Interviewer: The target is a nonstructural protein from Microviridae sp.

Target sequence: MKHQVLSVYDSKAKAFAQPFFTANREIALRAFAAAVNDRELLVGKFPQDYTLYLLGEFDDELGGINMLPQPENLGLAANFKTE

Starting nanobody, numbered sequentially: QVQLVESGGGLVQAGGSLRLSCAASGRTFSTYPMGWFRQAPGKERDIVAAIYGNGGDTYYADSVKGRFTISRDNAKNTVYLQMNSLKPEDTAVYYCNAERLDFADLPSSSSWGQGTQVTVSS

In silico complex, binder last:
Amino acid sequence: MKHQVLSVYDSKAKAFAQPFFTANREIALRAFAAAVNDRELLVGKFPQDYTLYLLGEFDDELGGINMLPQPENLGLAANFKTE
Amino acid sequence: QVQLVESGGGLVQAGGSLRLSCAASGRTFSTYPMGWFRQAPGKERDIVAAIYGNGGDTYYADSVKGRFTISRDNAKNTVYLQMNSLKPEDTAVYYCNAERLDFADLPSSSSWGQGTQVTVSS
């Protein structure tokens, strides 16, 4: 199975957060959207500063990480705000 | 695991000052957002102030602007809230929060402390 490898980029810190893994990119997109709209999470207070990126895949059969040539921008947090 | 310990709360007269501290352990948060929330009796927990990992950018709720200052000491992995010109309406339990930006396990992308009571008497 190939797990997606994701990270959130903080443009103010100029750094990617520790990566996390999801079964597919749709799960990651739903999770990010939920977090952005949660009033008890800080990511939604600064929606102009956080961007979700896909970095690559982790193959759990081969034990390898296959990185994209460049991180794929999946969306700025501001794009996921519902209000 | 991440542990946050709040301290510095207490009883103070209106117009007084307090300095809250939140020490983080288990991981470094120097590049992650940290913030203060408060919960008064019968109310929801609301944001008070937050600071970015870059140490420069801050957020303040309108009710505390000009009176409260958030700061961070990355060497101590600690965030502070300097509270000046305190009012009775500032009475609440104050909670420290640290954002991990890890959304694989959604119930908690952040960590919370136990809280510290601030009581402002008139």

Designer: All structures here are modeled, so every effect on binding is a prediction rather than a measurement.

Interviewer: The first trial changes the binder's CDR3 alanine 104 to valine. The alanine rests against target Phe20. Is the edit expected to raise or lower affinity?

Designer: Expected to lower it sharply, with no reliable binding pose. There may be too little room for a branched side chain.

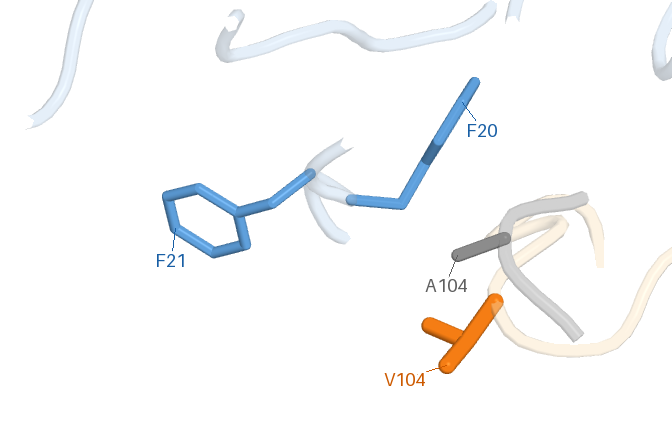
Alanine 104 to valine beside target Phe20 and Phe21, with the old side chain gray, the new orange and target residues blue. Throughout, dashed lines are the polar contacts of just the one model drawn; a bond that most other predictions lack is treated as absent in the text.

Interviewer: Next come proline 33 to leucine, tyrosine 52 to tryptophan and leucine 101 to glutamate. The proline touches target Leu42; the tyrosine, Lys12, Phe46 and Asp49; the leucine, Val8, Ala17, Val43 and Tyr50. Does the grip weaken or strengthen?

Designer: It is predicted to weaken greatly, leaving no dependable pose. Burying a charge among nonpolar residues is a plausible cause, though three edits share the result.

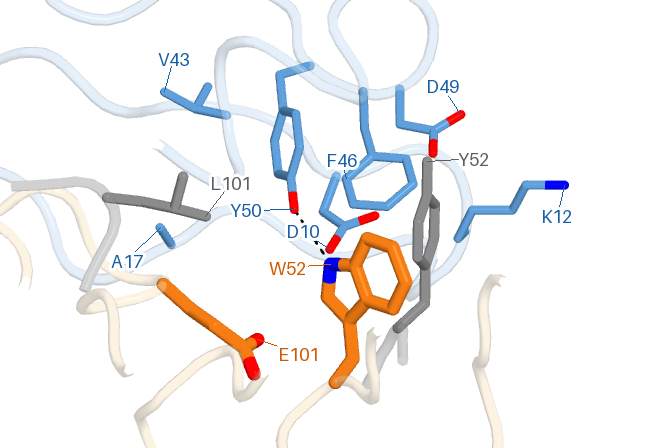
Tyrosine 52 to tryptophan and leucine 101 to glutamate near target Phe46, Asp49 and Tyr50.

Interviewer: Explain what threonine 31 to isoleucine and glutamate 99 to methionine do. The threonine grazes target Asp10 and Ala13; the glutamate hydrogen-bonds to the target's Leu42 backbone.

Designer: They severely impair predicted binding, and the complex is uncertain. Methionine's side chain cannot replace that hydrogen bond, which may contribute.

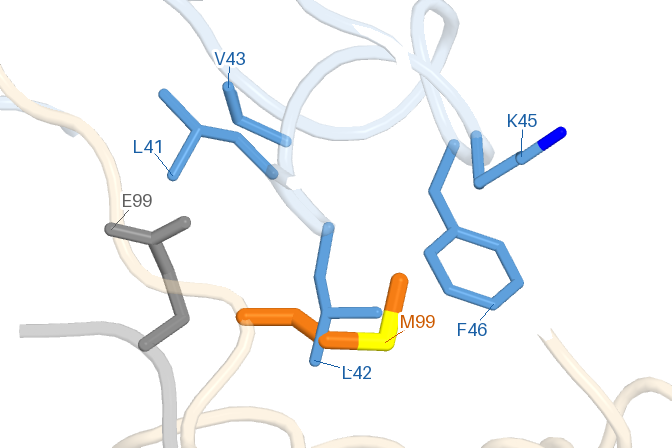
Glutamate 99 to methionine, overlaid on the earlier pose near target Leu41 and Leu42.

Interviewer: What is the expected effect of tyrosine 32 to phenylalanine with glutamate 99 to isoleucine? This CDR1 tyrosine meets target Ala17 and hydrogen-bonds to the Gln18 backbone.

Designer: Much diminished binding, without a credible pose. Both edits remove polar groups, so lost hydrogen bonding could be responsible.

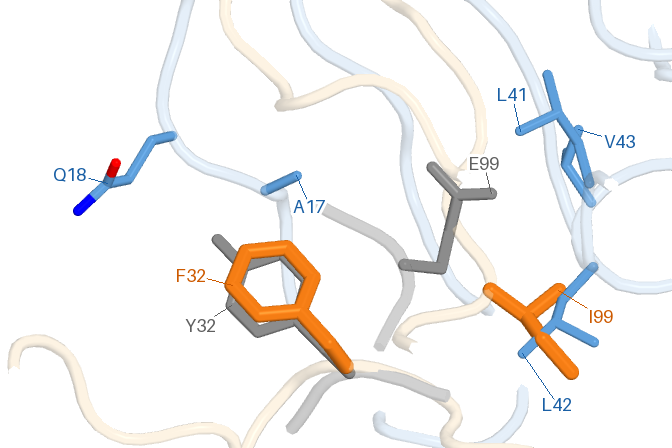
Tyrosine 32 to phenylalanine and glutamate 99 to isoleucine near target Gln18 and Leu42.

Interviewer: Take tyrosine 52 to phenylalanine, in CDR2, with alanine 104 to serine. The tyrosine hydrogen-bonds to target Asp49, and the alanine meets Phe20. Should affinity rise or fall?

Designer: It is expected to rise, making this the running best. Binder Phe52 loses the hydrogen bond but still lies against target Lys12 and Phe46, while the serine stays on Phe20. The ring apparently matters more than its hydroxyl, but neither edit can take sole credit.

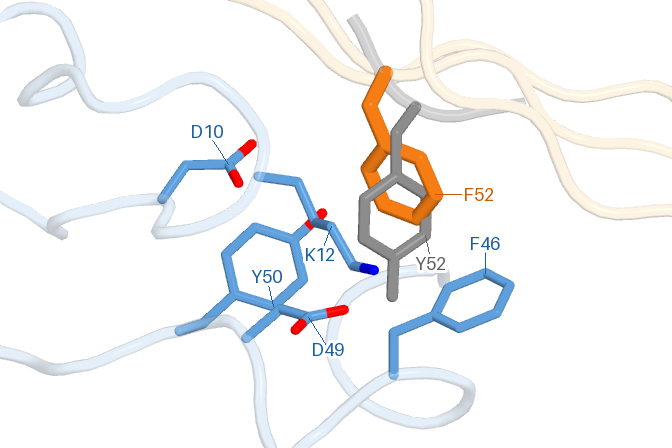
Tyrosine 52 to phenylalanine among target Lys12, Phe46 and Asp49.

Interviewer: On that design, CDR3's glutamate 99 only leans on target Leu42. Does glutamate 99 to glutamine loosen or tighten the hold?

Designer: The model says it loosens it. Glutamine adds contact with target Leu41 and a hydrogen bond to the Leu42 backbone. Elsewhere, binder Arg27 loses its bond to target Gln18 and binder Arg45 its packing on Glu40, perhaps outweighing the gain.

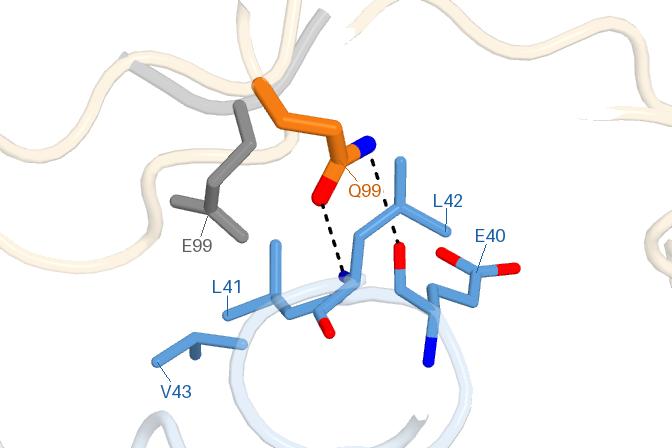
Glutamate 99 to glutamine beside target Leu41 and Leu42.

Interviewer: Explain the effect of alanine 50 to lysine, tyrosine 59 to arginine and serine 104 to aspartate. The first two contact target Phe46, the third Phe20.

Designer: Predicted binding suffers badly, and no clear pose emerges. All three put charges against aromatic surfaces, probably at the cost of shedding water.

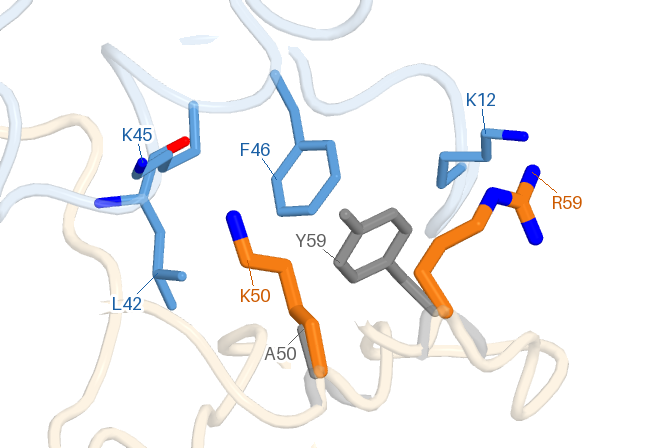
Alanine 50 to lysine and tyrosine 59 to arginine, overlaid on the earlier pose near target Lys45 and Phe46.

Interviewer: What should we expect from serine 104 to valine alone, at target Phe20?

Designer: A large drop in predicted binding, with no trustworthy pose. Valine fares poorly in both backgrounds, supporting the idea of a tight space.

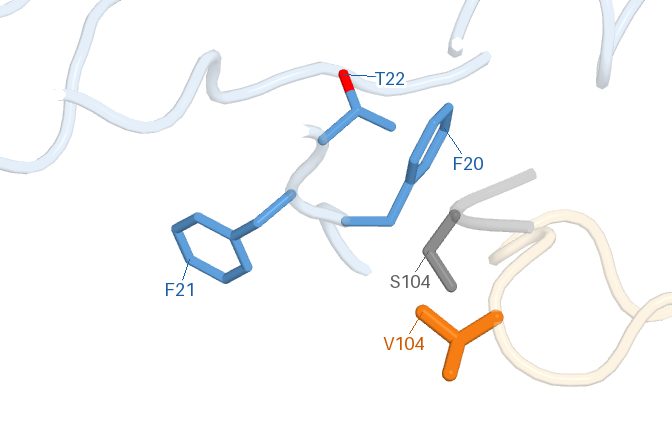
Serine 104 to valine beside target Phe20, Phe21 and Thr22.

Interviewer: Now proline 33 to isoleucine and arginine 100 to threonine. The proline sits against target Leu42 and Tyr50; the arginine has no lasting partner. Higher or lower affinity?

Designer: Expected to be far lower, and the pose is unresolved. Proline may hold CDR1 in shape, although the arginine could matter indirectly.

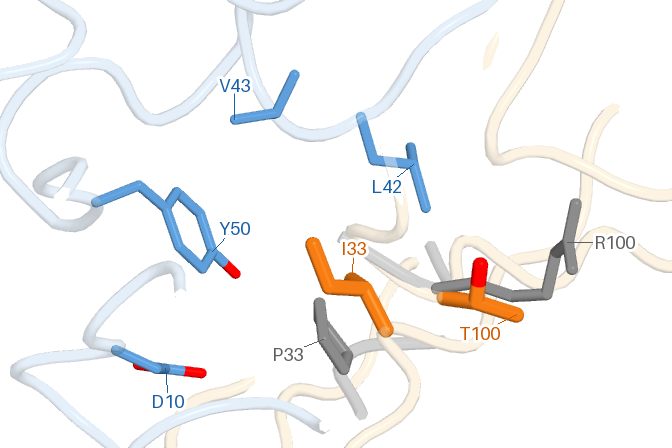
Proline 33 to isoleucine and arginine 100 to threonine near target Leu42 and Tyr50.

Interviewer: Does serine 104 to threonine, again at target Phe20, weaken or strengthen the grip?

Designer: It weakens the predicted grip considerably. Threonine only brushes target Phe20 and Phe21, and binder Asp102 loses Phe20 too. Since the hydroxyl remains, the extra methyl looks like the problem.

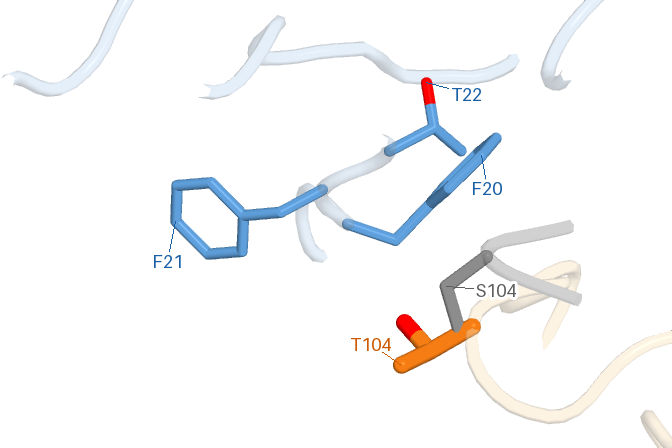
Serine 104 to threonine beside target Phe20 and Phe21.

Interviewer: Explain what tyrosine 32 to lysine, proline 33 to isoleucine and aspartate 57 to tyrosine do. Here the tyrosine hydrogen-bonds to target Gln18, the proline meets Leu42 and Tyr50, and the aspartate skims Lys12.

Designer: They strongly impair modeled binding. The lysine touches target Ala17, the isoleucine keeps only Leu42, and the new tyrosine lies on Lys12. Binder Phe37 and Arg45 also lose their packing on target Glu40, suggesting a shifted fit.

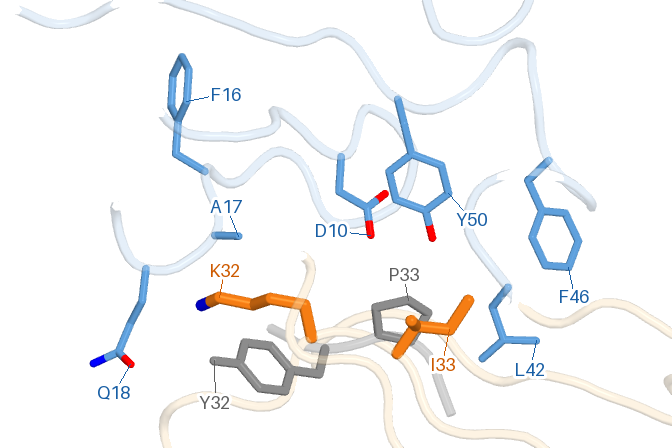
Tyrosine 32 to lysine and proline 33 to isoleucine near target Ala17, Gln18 and Leu42.

Interviewer: What is expected of serine 104 to asparagine, serine 108 to histidine and serine 110 to phenylalanine? The first contacts target Phe20, the second Leu41, and the third just reaches Leu41.

Designer: Greatly diminished binding, with no convincing pose. Each enlarges a small CDR3 residue, so crowding is plausible.

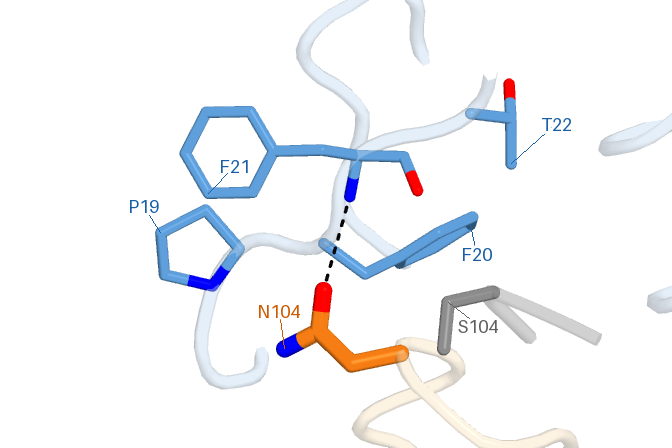
Serine 104 to asparagine near target Phe20 and Phe21.

Interviewer: CDR3's leucine 106 rests on target Arg30 and Ala31. Is leucine 106 to tyrosine expected to raise or lower affinity?

Designer: Expected to raise it, and this becomes the running best. The ring covers target Ala31 and Ala34, whose small side chains probably leave a flat stretch of helix for it. Binder Asp57 also regains a salt bridge with target Lys12.

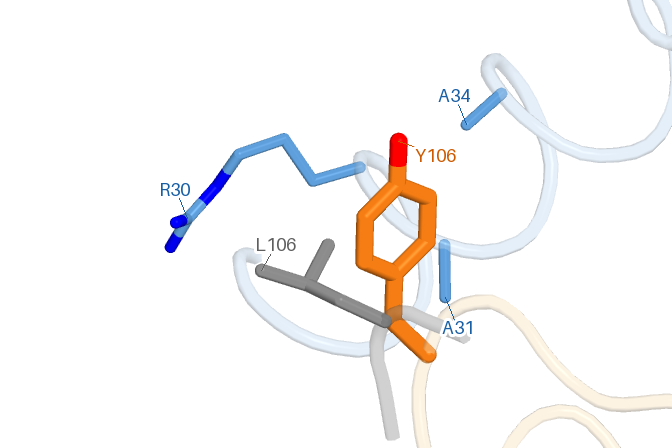
Leucine 106 to tyrosine beside target Arg30, Ala31 and Ala34.

Interviewer: Consider asparagine 54 to aspartate, glutamate 99 to arginine and leucine 101 to isoleucine. The asparagine bonds to the target's Ala13 backbone, the glutamate touches Leu42, and the leucine meets Val8, Ala17 and Tyr50. Weaker or stronger?

Designer: Predicted to be much weaker, with no settled pose. Aspartate cannot donate a hydrogen bond as asparagine does, arginine reverses a charge, and isoleucine branches differently. Any could contribute.

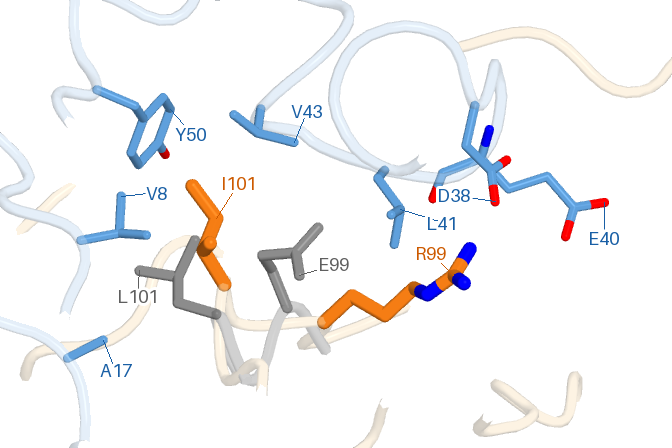
Leucine 101 to isoleucine and glutamate 99 to arginine near target Val8, Leu41 and Tyr50.

Interviewer: Explain the effect of arginine 27 to methionine, tyrosine 59 to phenylalanine and aspartate 102 to methionine. The arginine hydrogen-bonds to target Gln18; the others touch Phe46 and Phe20, respectively.

Designer: Predicted binding is heavily impaired, and the placement is unreliable. These partly exposed positions may need their polar groups, but the contacts don't identify a cause.

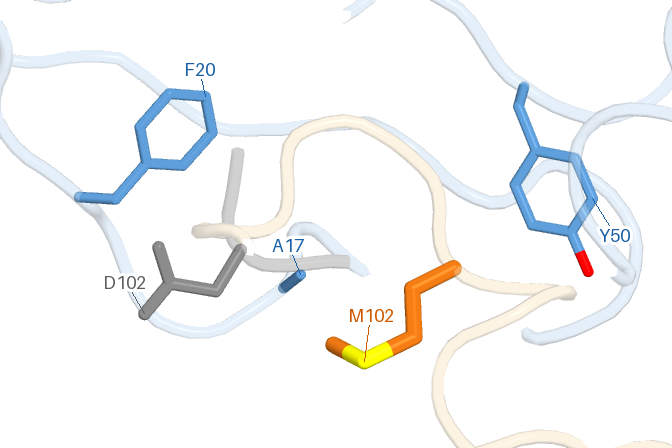
Aspartate 102 to methionine, overlaid on the earlier pose near target Ala17, Phe20 and Tyr50.

Interviewer: What do you expect from glycine 53 to arginine, glutamate 99 to glutamine and proline 107 to aspartate? The glycine is lightly in touch with target Lys12 and Ala13, the glutamate meets Leu42, and the proline has no stable contact.

Designer: Enhanced predicted binding, so all three join the running best. The CDR2 arginine lies on target Ala13 and bonds to the Phe16 backbone. The glutamine bonds to the target's Glu40 and Leu42 backbones, while the aspartate finds no steady partner. Glutamine alone lowered predicted binding earlier, so any benefit from it seems to depend on context.

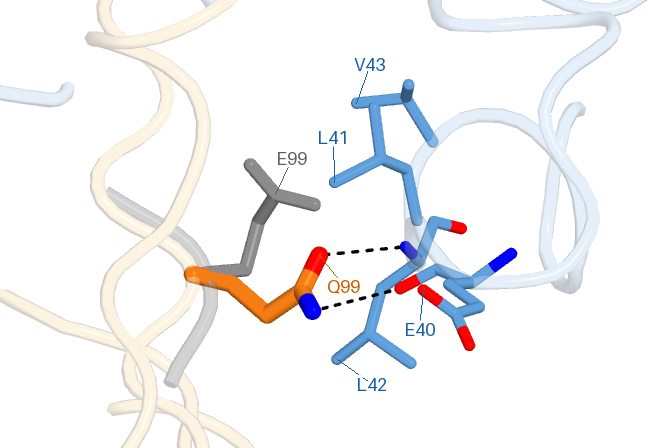
Glutamate 99 to glutamine beside target Glu40, Leu41 and Leu42.

Interviewer: Next are threonine 31 to isoleucine, arginine 53 to serine and glutamine 99 to alanine. The threonine brushes target Gln18, and the others make those backbone bonds. Does affinity rise or fall?

Designer: It is expected to fall steeply, without a dependable pose. The shorter side chains at 53 and 99 probably cannot reach the target's backbone.

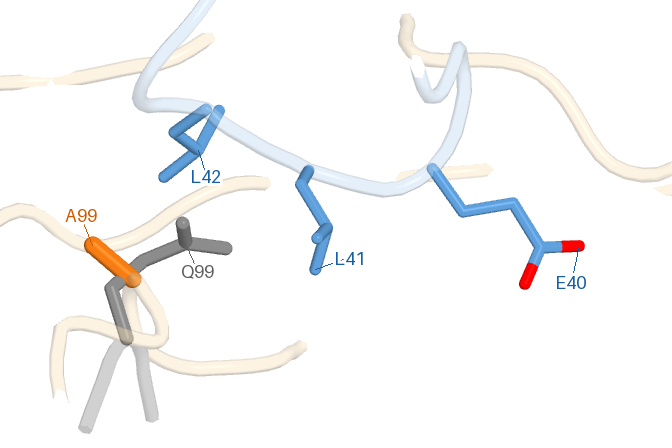
Glutamine 99 to alanine beside target Glu40, Leu41 and Leu42.

Interviewer: Do arginine 53 to serine, aspartate 102 to glutamate and phenylalanine 103 to methionine weaken or strengthen the grip? The arginine bonds to target Phe16, the aspartate touches Phe20, and the phenylalanine nestles among Val8, Phe20, Phe32, Ala35 and Val43.

Designer: They weaken the predicted grip markedly. The serine loses the backbone bond, and the glutamate moves to target Gln18. The methionine gains target Ala31 but loses Val8 and Val43, so it may fill the pocket less well.

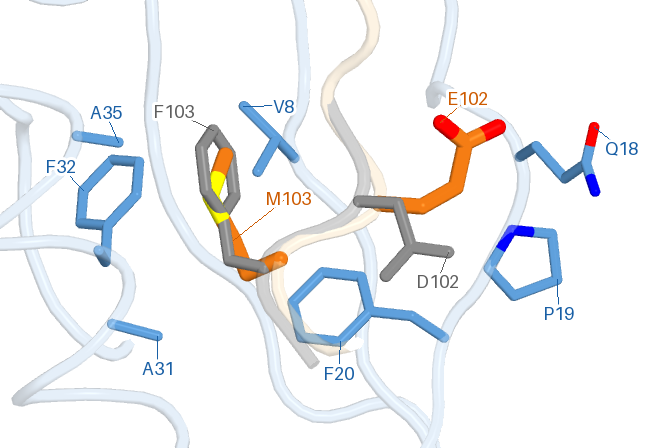
Phenylalanine 103 to methionine and aspartate 102 to glutamate near target Val8, Gln18, Phe20 and Phe32.

Interviewer: Which design is best overall?

Designer: The one carrying Phe52, Arg53, Gln99, Ser104, Tyr106 and Asp107. It is predicted to bind far better than the start, with a confidently modeled interface.

Its sequence: QVQLVESGGGLVQAGGSLRLSCAASGRTFSTYPMGWFRQAPGKERDIVAAIFRNGGDTYYADSVKGRFTISRDNAKNTVYLQMNSLKPEDTAVYYCNAQRLDFSDYDSSSSWGQGTQVTVSS

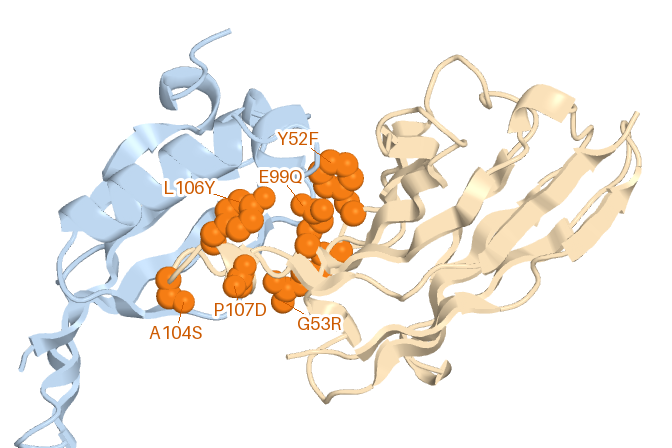
The final complex, with the target pale blue, the binder pale orange and changed side chains as orange spheres.

Interviewer: What does this target want from a binder?

Designer: The predictions favor a nonpolar CDR3 core, with binder Phe103 in the pocket around target Phe20, Phe32 and Val43, and binder Leu101 against target Ala17 and Tyr50. Position 104 should stay small. Tyrosine is favored at 106, although its helix contact is not evident in the final model.

Binder aromatics at 52 and 59 cover target Phe46. Polar side chains at 53, 54 and 99 bond to the target's backbone, while framework Glu44, Arg45 and Asp46 pair with target Arg39 and Glu40.

The clearest thing to avoid is branching at 104. Combined edits also argue, less firmly, against replacing Pro33, making 99 nonpolar, or putting new charges on the target's hydrophobic patches.